# Designing an antibody Fv against HndB

The target is the NADP-reducing hydrogenase subunit HndB from Anaerolineae.

Target sequence: MDRIRSLDDLKKAKDSALQKEREEAEKHRFQVRVSLGSCGIAVGAAETFEALERLIVEKEANGVLLKKVGCIGLCSLEPVIQVAETDRPQVTYGKVTPAVARRIFAEHIEKGLVVQEFVVEKI

Starting Fv, numbered sequentially along each chain: VH: EVKLVESGGGLVQPGGSLKLSCAASGIDFSKTQMSWVRQTPEKRLEWVAYIRGVSGDTYYPDTVKGRFTISRDNAKNSLYLQMSSLRSEDTAMYYCARLPSPFGSPRDKYVWGAGTTVTVSS VL: DIQMTQSPSSLSASLGGKVTITCKASQDIGDRLAWYQHKPGKGPRLLIQYASTLQPDIPSRFTGSGSGRDYSFSISNLEPEDIAIYYCLQYFDDYTFGGGTQLEIK

All structures and binding outcomes here are computed predictions, not measurements.

## 1. Heavy 55, light 92

Swapping heavy Ser55 to Thr (CDR-H2) and light Phe92 to Tyr (CDR-L3) strengthens predicted binding. The tyrosine keeps the ring's contact with target Lys111 and adds a hydrogen bond to its backbone. The threonine only grazes the target, though neighbouring heavy Val54 now rests against target Glu58. This mutant becomes the baseline.

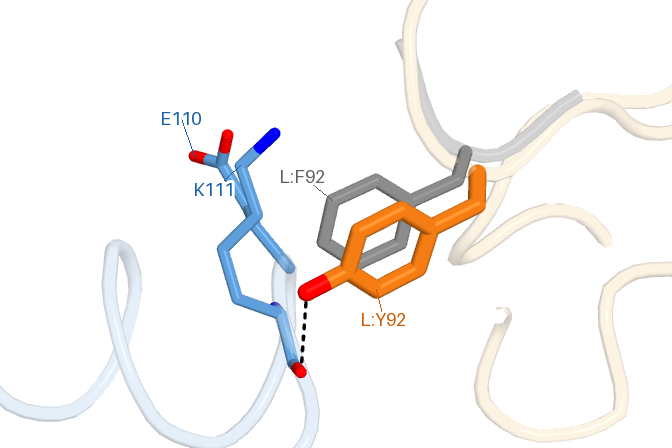
Light Phe92 to Tyr near target Glu110 and Lys111, with the old side chain gray, the new one orange and the target's residues blue. Dashes in these pictures mark polar contacts in a single prediction; a bond that most other predictions lack is treated as absent in the text.

## 2. Heavy 101, light 30

With heavy Ser101 to Thr (CDR-H3) and light Gly30 to Asn (CDR-L1), predicted binding is stronger. Neither residue at heavy 101 holds a lasting contact. The asparagine, a likelier contributor, hydrogen-bonds to target Arg88, which glycine only brushed. Both swaps carry forward.

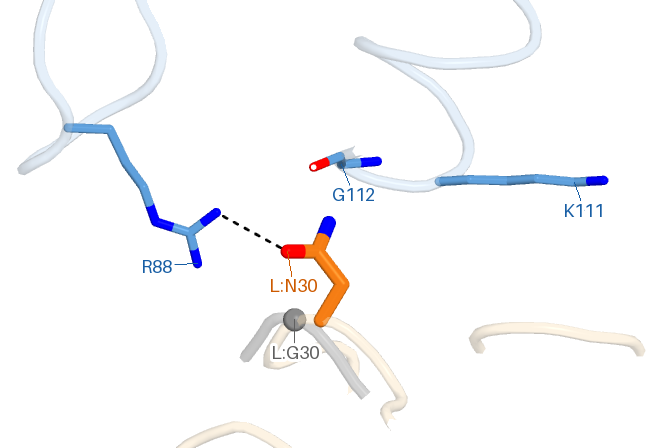
Light Gly30 to Asn near target Arg88, Lys111 and Gly112.

## 3. Heavy 104 and 107, light 31 and 92

Heavy Gly104 to His, heavy Arg107 to His, light Asp31 to Gln and light Tyr92 to Arg together give stronger predicted binding. Where glycine offered little, heavy His104 in CDR-H3 hydrogen-bonds to target Glu60 and the backbone of Lys59 and Glu60. Light Asn30 shifts from target Arg88 to Lys111 and Gly112.

These gains apparently outweigh losing the salt bridges from heavy 107 to target Glu26 and light 31 to target Arg88, plus light 92's hydrogen bond. All four swaps enter the baseline.

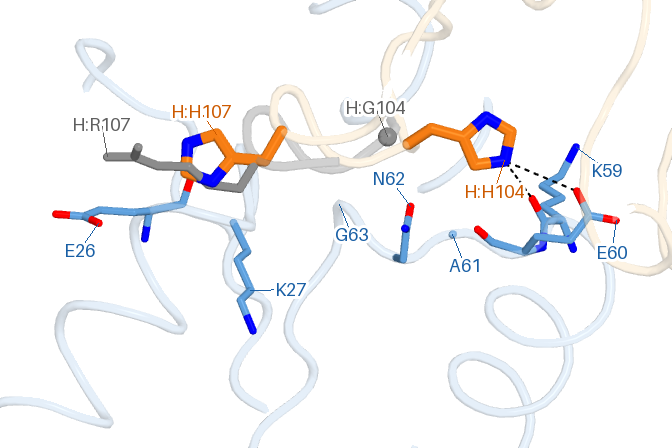
Heavy Gly104 to His and Arg107 to His near target Glu26, Lys27 and Lys59 through Gly63.

## 4. Heavy 52, 103 and 106, light 50

This mutant combines heavy Arg52 to Asn, Phe103 to Asp and Pro106 to Leu with light Tyr50 to Asp. Predicted binding is far weaker, with no reliable placement on the target. Heavy Phe103 had nestled among target Lys59, Ala61, Phe105 and Glu110, a partly nonpolar site that probably suits aspartate poorly. The other swaps may share the blame, and the baseline stays.

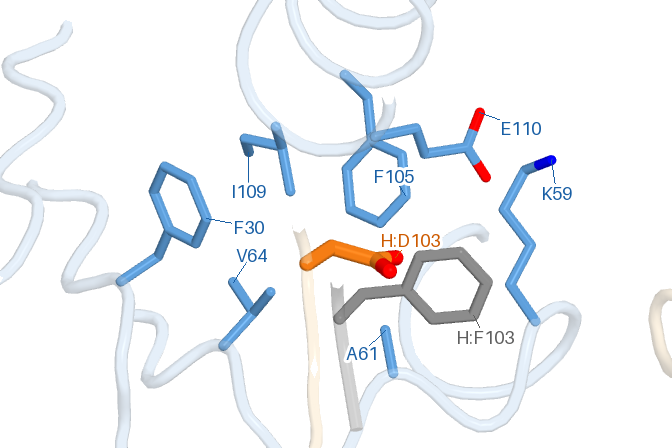
Heavy Phe103 to Asp near target Lys59, Ala61, Phe105 and Glu110.

## 5. Heavy 53, 54 and 107, light 92

Heavy Gly53 to Lys, Val54 to Asn and His107 to Tyr, with light Arg92 to Glu, make predicted binding much weaker. No dependable complex emerges, so the cause is uncertain. In the baseline, heavy Gly53 and Val54 both hydrogen-bond to target Glu60 through their backbones, a close fit that a long lysine might disturb.

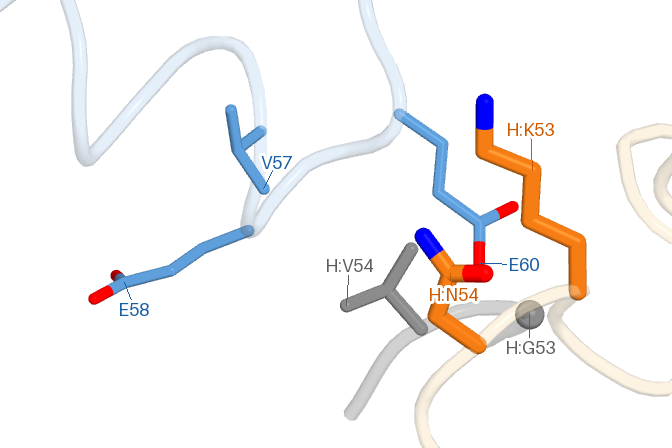
Heavy Val54 to Asn and Gly53 to Lys near target Val57, Glu58 and Glu60.

## 6. Heavy 31 and 108, light 30 and 32

The swaps are heavy Lys31 to Arg, heavy Asp108 to Gly, light Asn30 to Gly and light Arg32 to Lys. Predicted binding weakens sharply. Light Lys32 keeps the salt bridge to target Glu85 but loses arginine's hydrogen bonds to the Ile109 and Glu110 backbone, suggesting that charge alone is insufficient. The glycines also give up hydrogen bonds, heavy 108 to target Asn62 and light 30 to target Lys111 and Gly112.

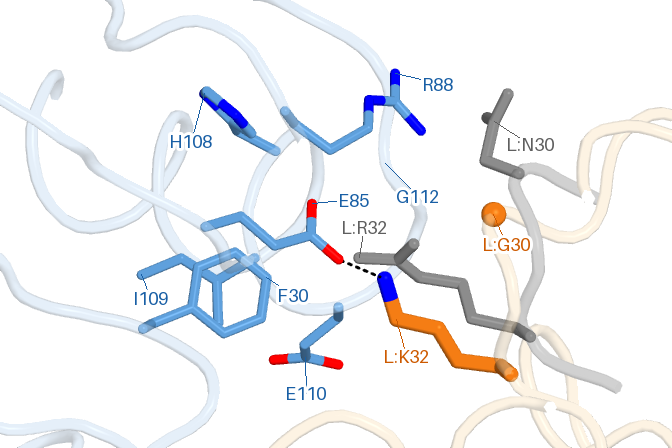
Light Arg32 to Lys and Asn30 to Gly near target Glu85, Arg88, Ile109 and Glu110.

## 7. Heavy 105, light 32

Changing heavy Ser105 to Asp and light Arg32 to Gly weakens predicted binding. Glycine loses all of arginine's contacts. The aspartate lies against target Lys27 but lacks serine's hydrogen bond to that backbone, presumably because a carboxylate cannot donate one. New salt bridges elsewhere do not appear to compensate.

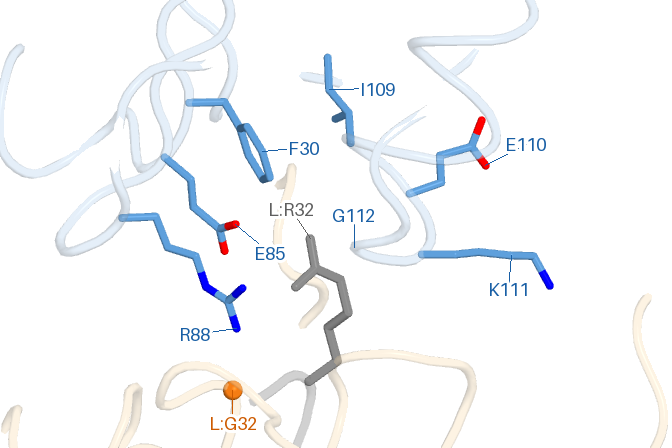
Light Arg32 to Gly near target Glu85 and Ile109 through Gly112.

## 8. Heavy 33 and 107, light 30 and 32

With heavy Gln33 to Glu, heavy His107 to Tyr, light Asn30 to Phe and light Arg32 to Tyr, predicted binding is far weaker. The light-chain rings touch the target, and Tyr32 hydrogen-bonds to target Glu85, but the salt bridge and both positions' bonds to the target backbone disappear. Heavy Glu33 also brings a probably repulsive charge near target Glu60. Heavy Tyr107 keeps histidine's contacts.

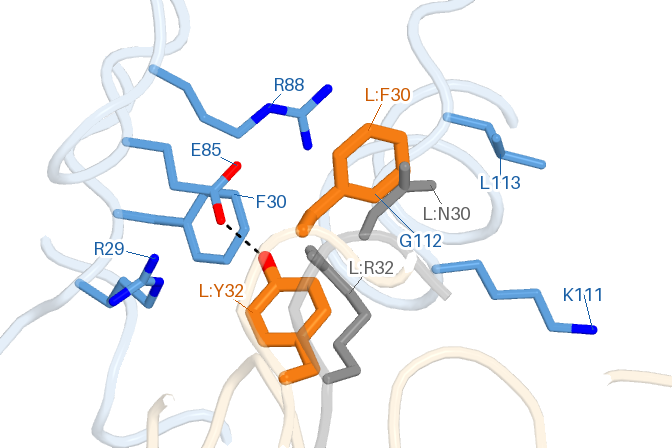
Light Arg32 to Tyr and Asn30 to Phe near target Arg29, Glu85, Arg88 and Gly112.

## 9. Heavy 55, light 30 to 32

Heavy Thr55 to Arg joins light Asn30 to Trp, Gln31 to Tyr and Arg32 to His. Predicted binding drops steeply, and the Fv finds no convincing position. Three adjacent rings may be unable to reproduce CDR-L1's polar contacts with target Glu85 and Ile109 through Gly112, though no single swap can be blamed.

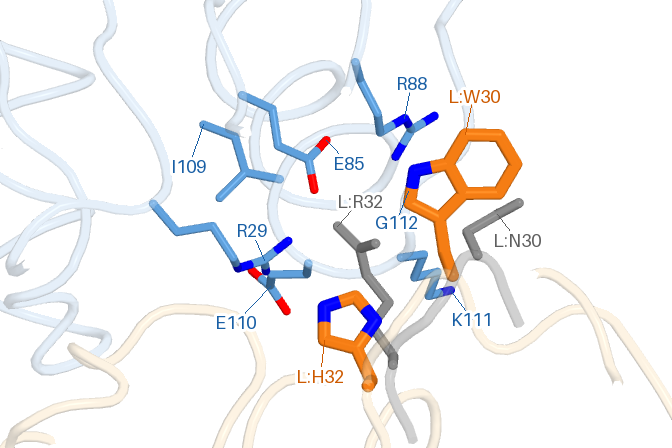
Light Arg32 to His and Asn30 to Trp near target Glu85 and Ile109 through Gly112.

## 10. Heavy 53, light 50

Heavy Gly53 to Ser and light Tyr50 to Phe (CDR-L2) leave predicted binding about the same. Phenylalanine still lies against target Arg29, so the hydroxyl seems dispensable. Serine bonds to target Glu60 in place of glycine's backbone, while heavy His104 loses its bond to that side chain. The baseline is retained.

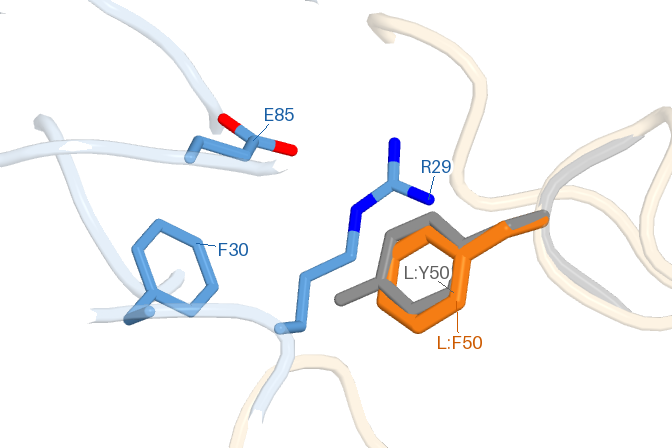
Light Tyr50 to Phe near target Arg29, Phe30 and Glu85.

## 11. Heavy 102 and 104

Swapping heavy Pro102 to Gly and His104 to Glu gives weaker predicted binding. Proline's contact with target Glu110 fades, and glycine may loosen the loop. The glutamate makes none of histidine's hydrogen bonds and is probably unwelcome beside target Glu60. Heavy Ser105 also lets go of target Asn62.

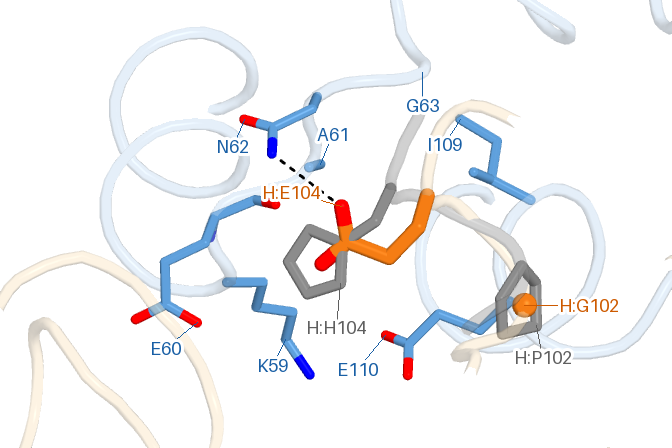
Heavy His104 to Glu and Pro102 to Gly near target Lys59 through Gly63 and Glu110.

## 12. Heavy 102 and 103

After heavy Pro102 to Phe and Phe103 to Tyr, predicted binding is much weaker. Heavy Phe102 adds contacts with target Phe30 and Ile109, but heavy Tyr103 no longer reaches target Phe105, and heavy His104 loses much of its hold on target Lys59 and Glu60. The extra bulk may displace the loop.

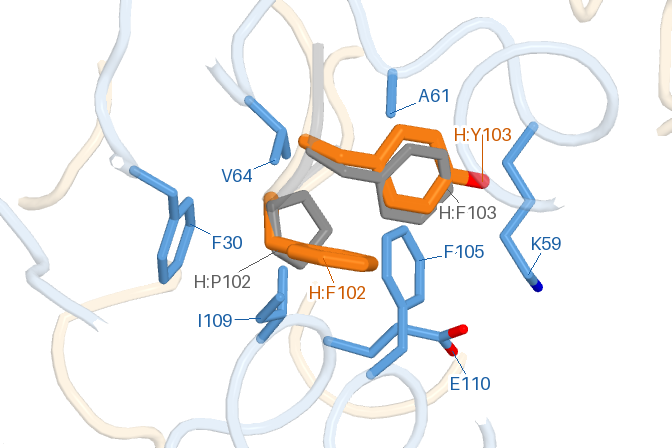
Heavy Phe103 to Tyr and Pro102 to Phe near target Phe30, Phe105, Ile109 and Glu110.

## 13. Heavy 55, light 31

Reverting heavy Thr55 to Ser and light Gln31 to Asp leaves predicted binding essentially unchanged. Threonine's contact with target Glu58 fades, while aspartate restores the salt bridge to target Arg88. The effects may be small or may cancel, and the baseline stands.

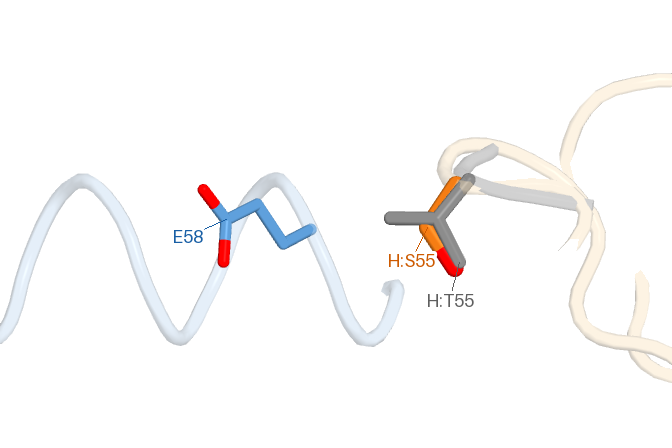
Heavy Thr55 to Ser near target Glu58.

## 14. Heavy 52, 104 and 105, light 93

Heavy Arg52 to Asp, His104 to Tyr and Ser105 to Gly, with light Asp93 to Thr, weaken predicted binding. Heavy Asp52 turns a like-charge encounter with target Lys59 into a salt bridge. However, heavy 104 and 105 lose their hydrogen bonds, heavy Gly53 and Val54 release target Glu60, and light 93 loses its salt bridge to target Lys111. Those losses seem to dominate.

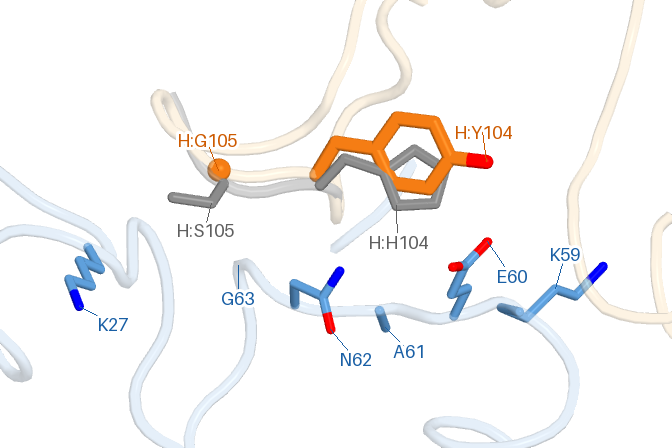
Heavy His104 to Tyr and Ser105 to Gly near target Lys27 and Lys59 through Gly63.

## 15. Light 30 and 92

With light Asn30 to Gly and Arg92 to Phe, predicted binding is weaker. Phenylalanine touches target Lys111 as arginine did, but glycine cannot keep asparagine's bonds to the target backbone at Lys111 and Gly112. Light Asp93's salt bridge to target Lys111 also goes.

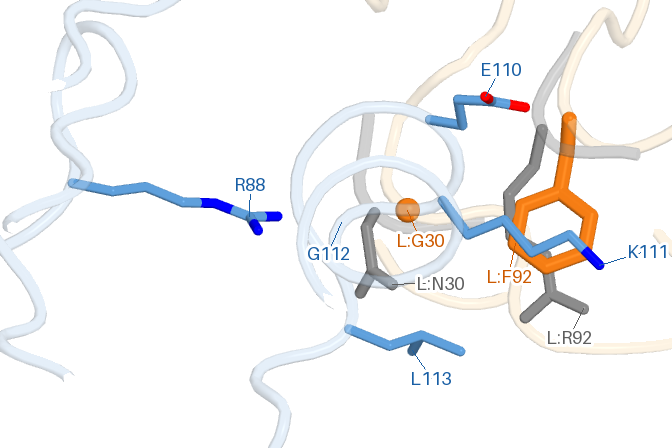
Light Asn30 to Gly and Arg92 to Phe near target Arg88, Lys111 and Gly112.

## What the target wants

Mutant 3 is the best design, with a confidently modelled interface and far stronger predicted binding than the start.

Final Fv: VH: EVKLVESGGGLVQPGGSLKLSCAASGIDFSKTQMSWVRQTPEKRLEWVAYIRGVTGDTYYPDTVKGRFTISRDNAKNSLYLQMSSLRSEDTAMYYCARLPTPFHSPHDKYVWGAGTTVTVSS VL: DIQMTQSPSSLSASLGGKVTITCKASQDINQRLAWYQHKPGKGPRLLIQYASTLQPDIPSRFTGSGSGRDYSFSISNLEPEDIAIYYCLQYRDDYTFGGGTQLEIK

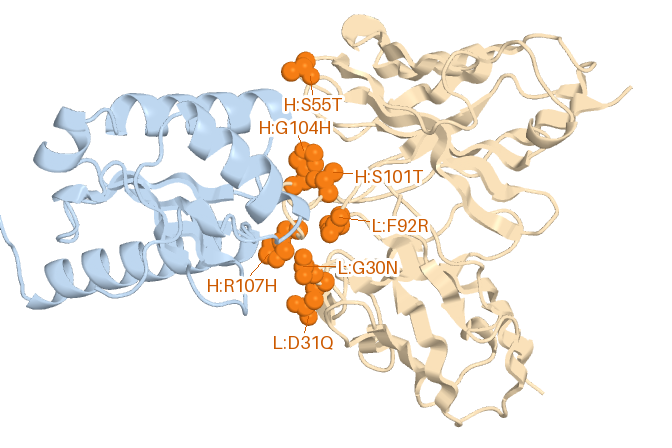
The final complex, with the target pale blue, the binder pale orange and side chains that differ from the start as orange spheres.

The predictions favor hydrogen bonds to the target's backbone around a snug aromatic contact, although grouped swaps leave each position's share uncertain. In the heavy chain, that means Phe103 against target Phe105, compact Pro102 beside it, His104 bonding at target Lys59 and Glu60, and Ser105 and Asp108 holding target Asn62. Small residues at heavy 53 suit the approach to target Glu60.

In the light chain, the predictions favor Arg32, which pairs with target Glu85 while bonding to the Ile109 and Glu110 backbone, and Asn30 at target Lys111 and Gly112. Light Asp93 supplies a salt bridge, and either tyrosine or phenylalanine at light 50 covers target Arg29.

The patterns to avoid are acidic side chains near target Glu60, extra bulk at heavy 102 and 103, and rings or glycine at light 30 and 32. A new salt bridge is not expected to repay the loss of several backbone hydrogen bonds.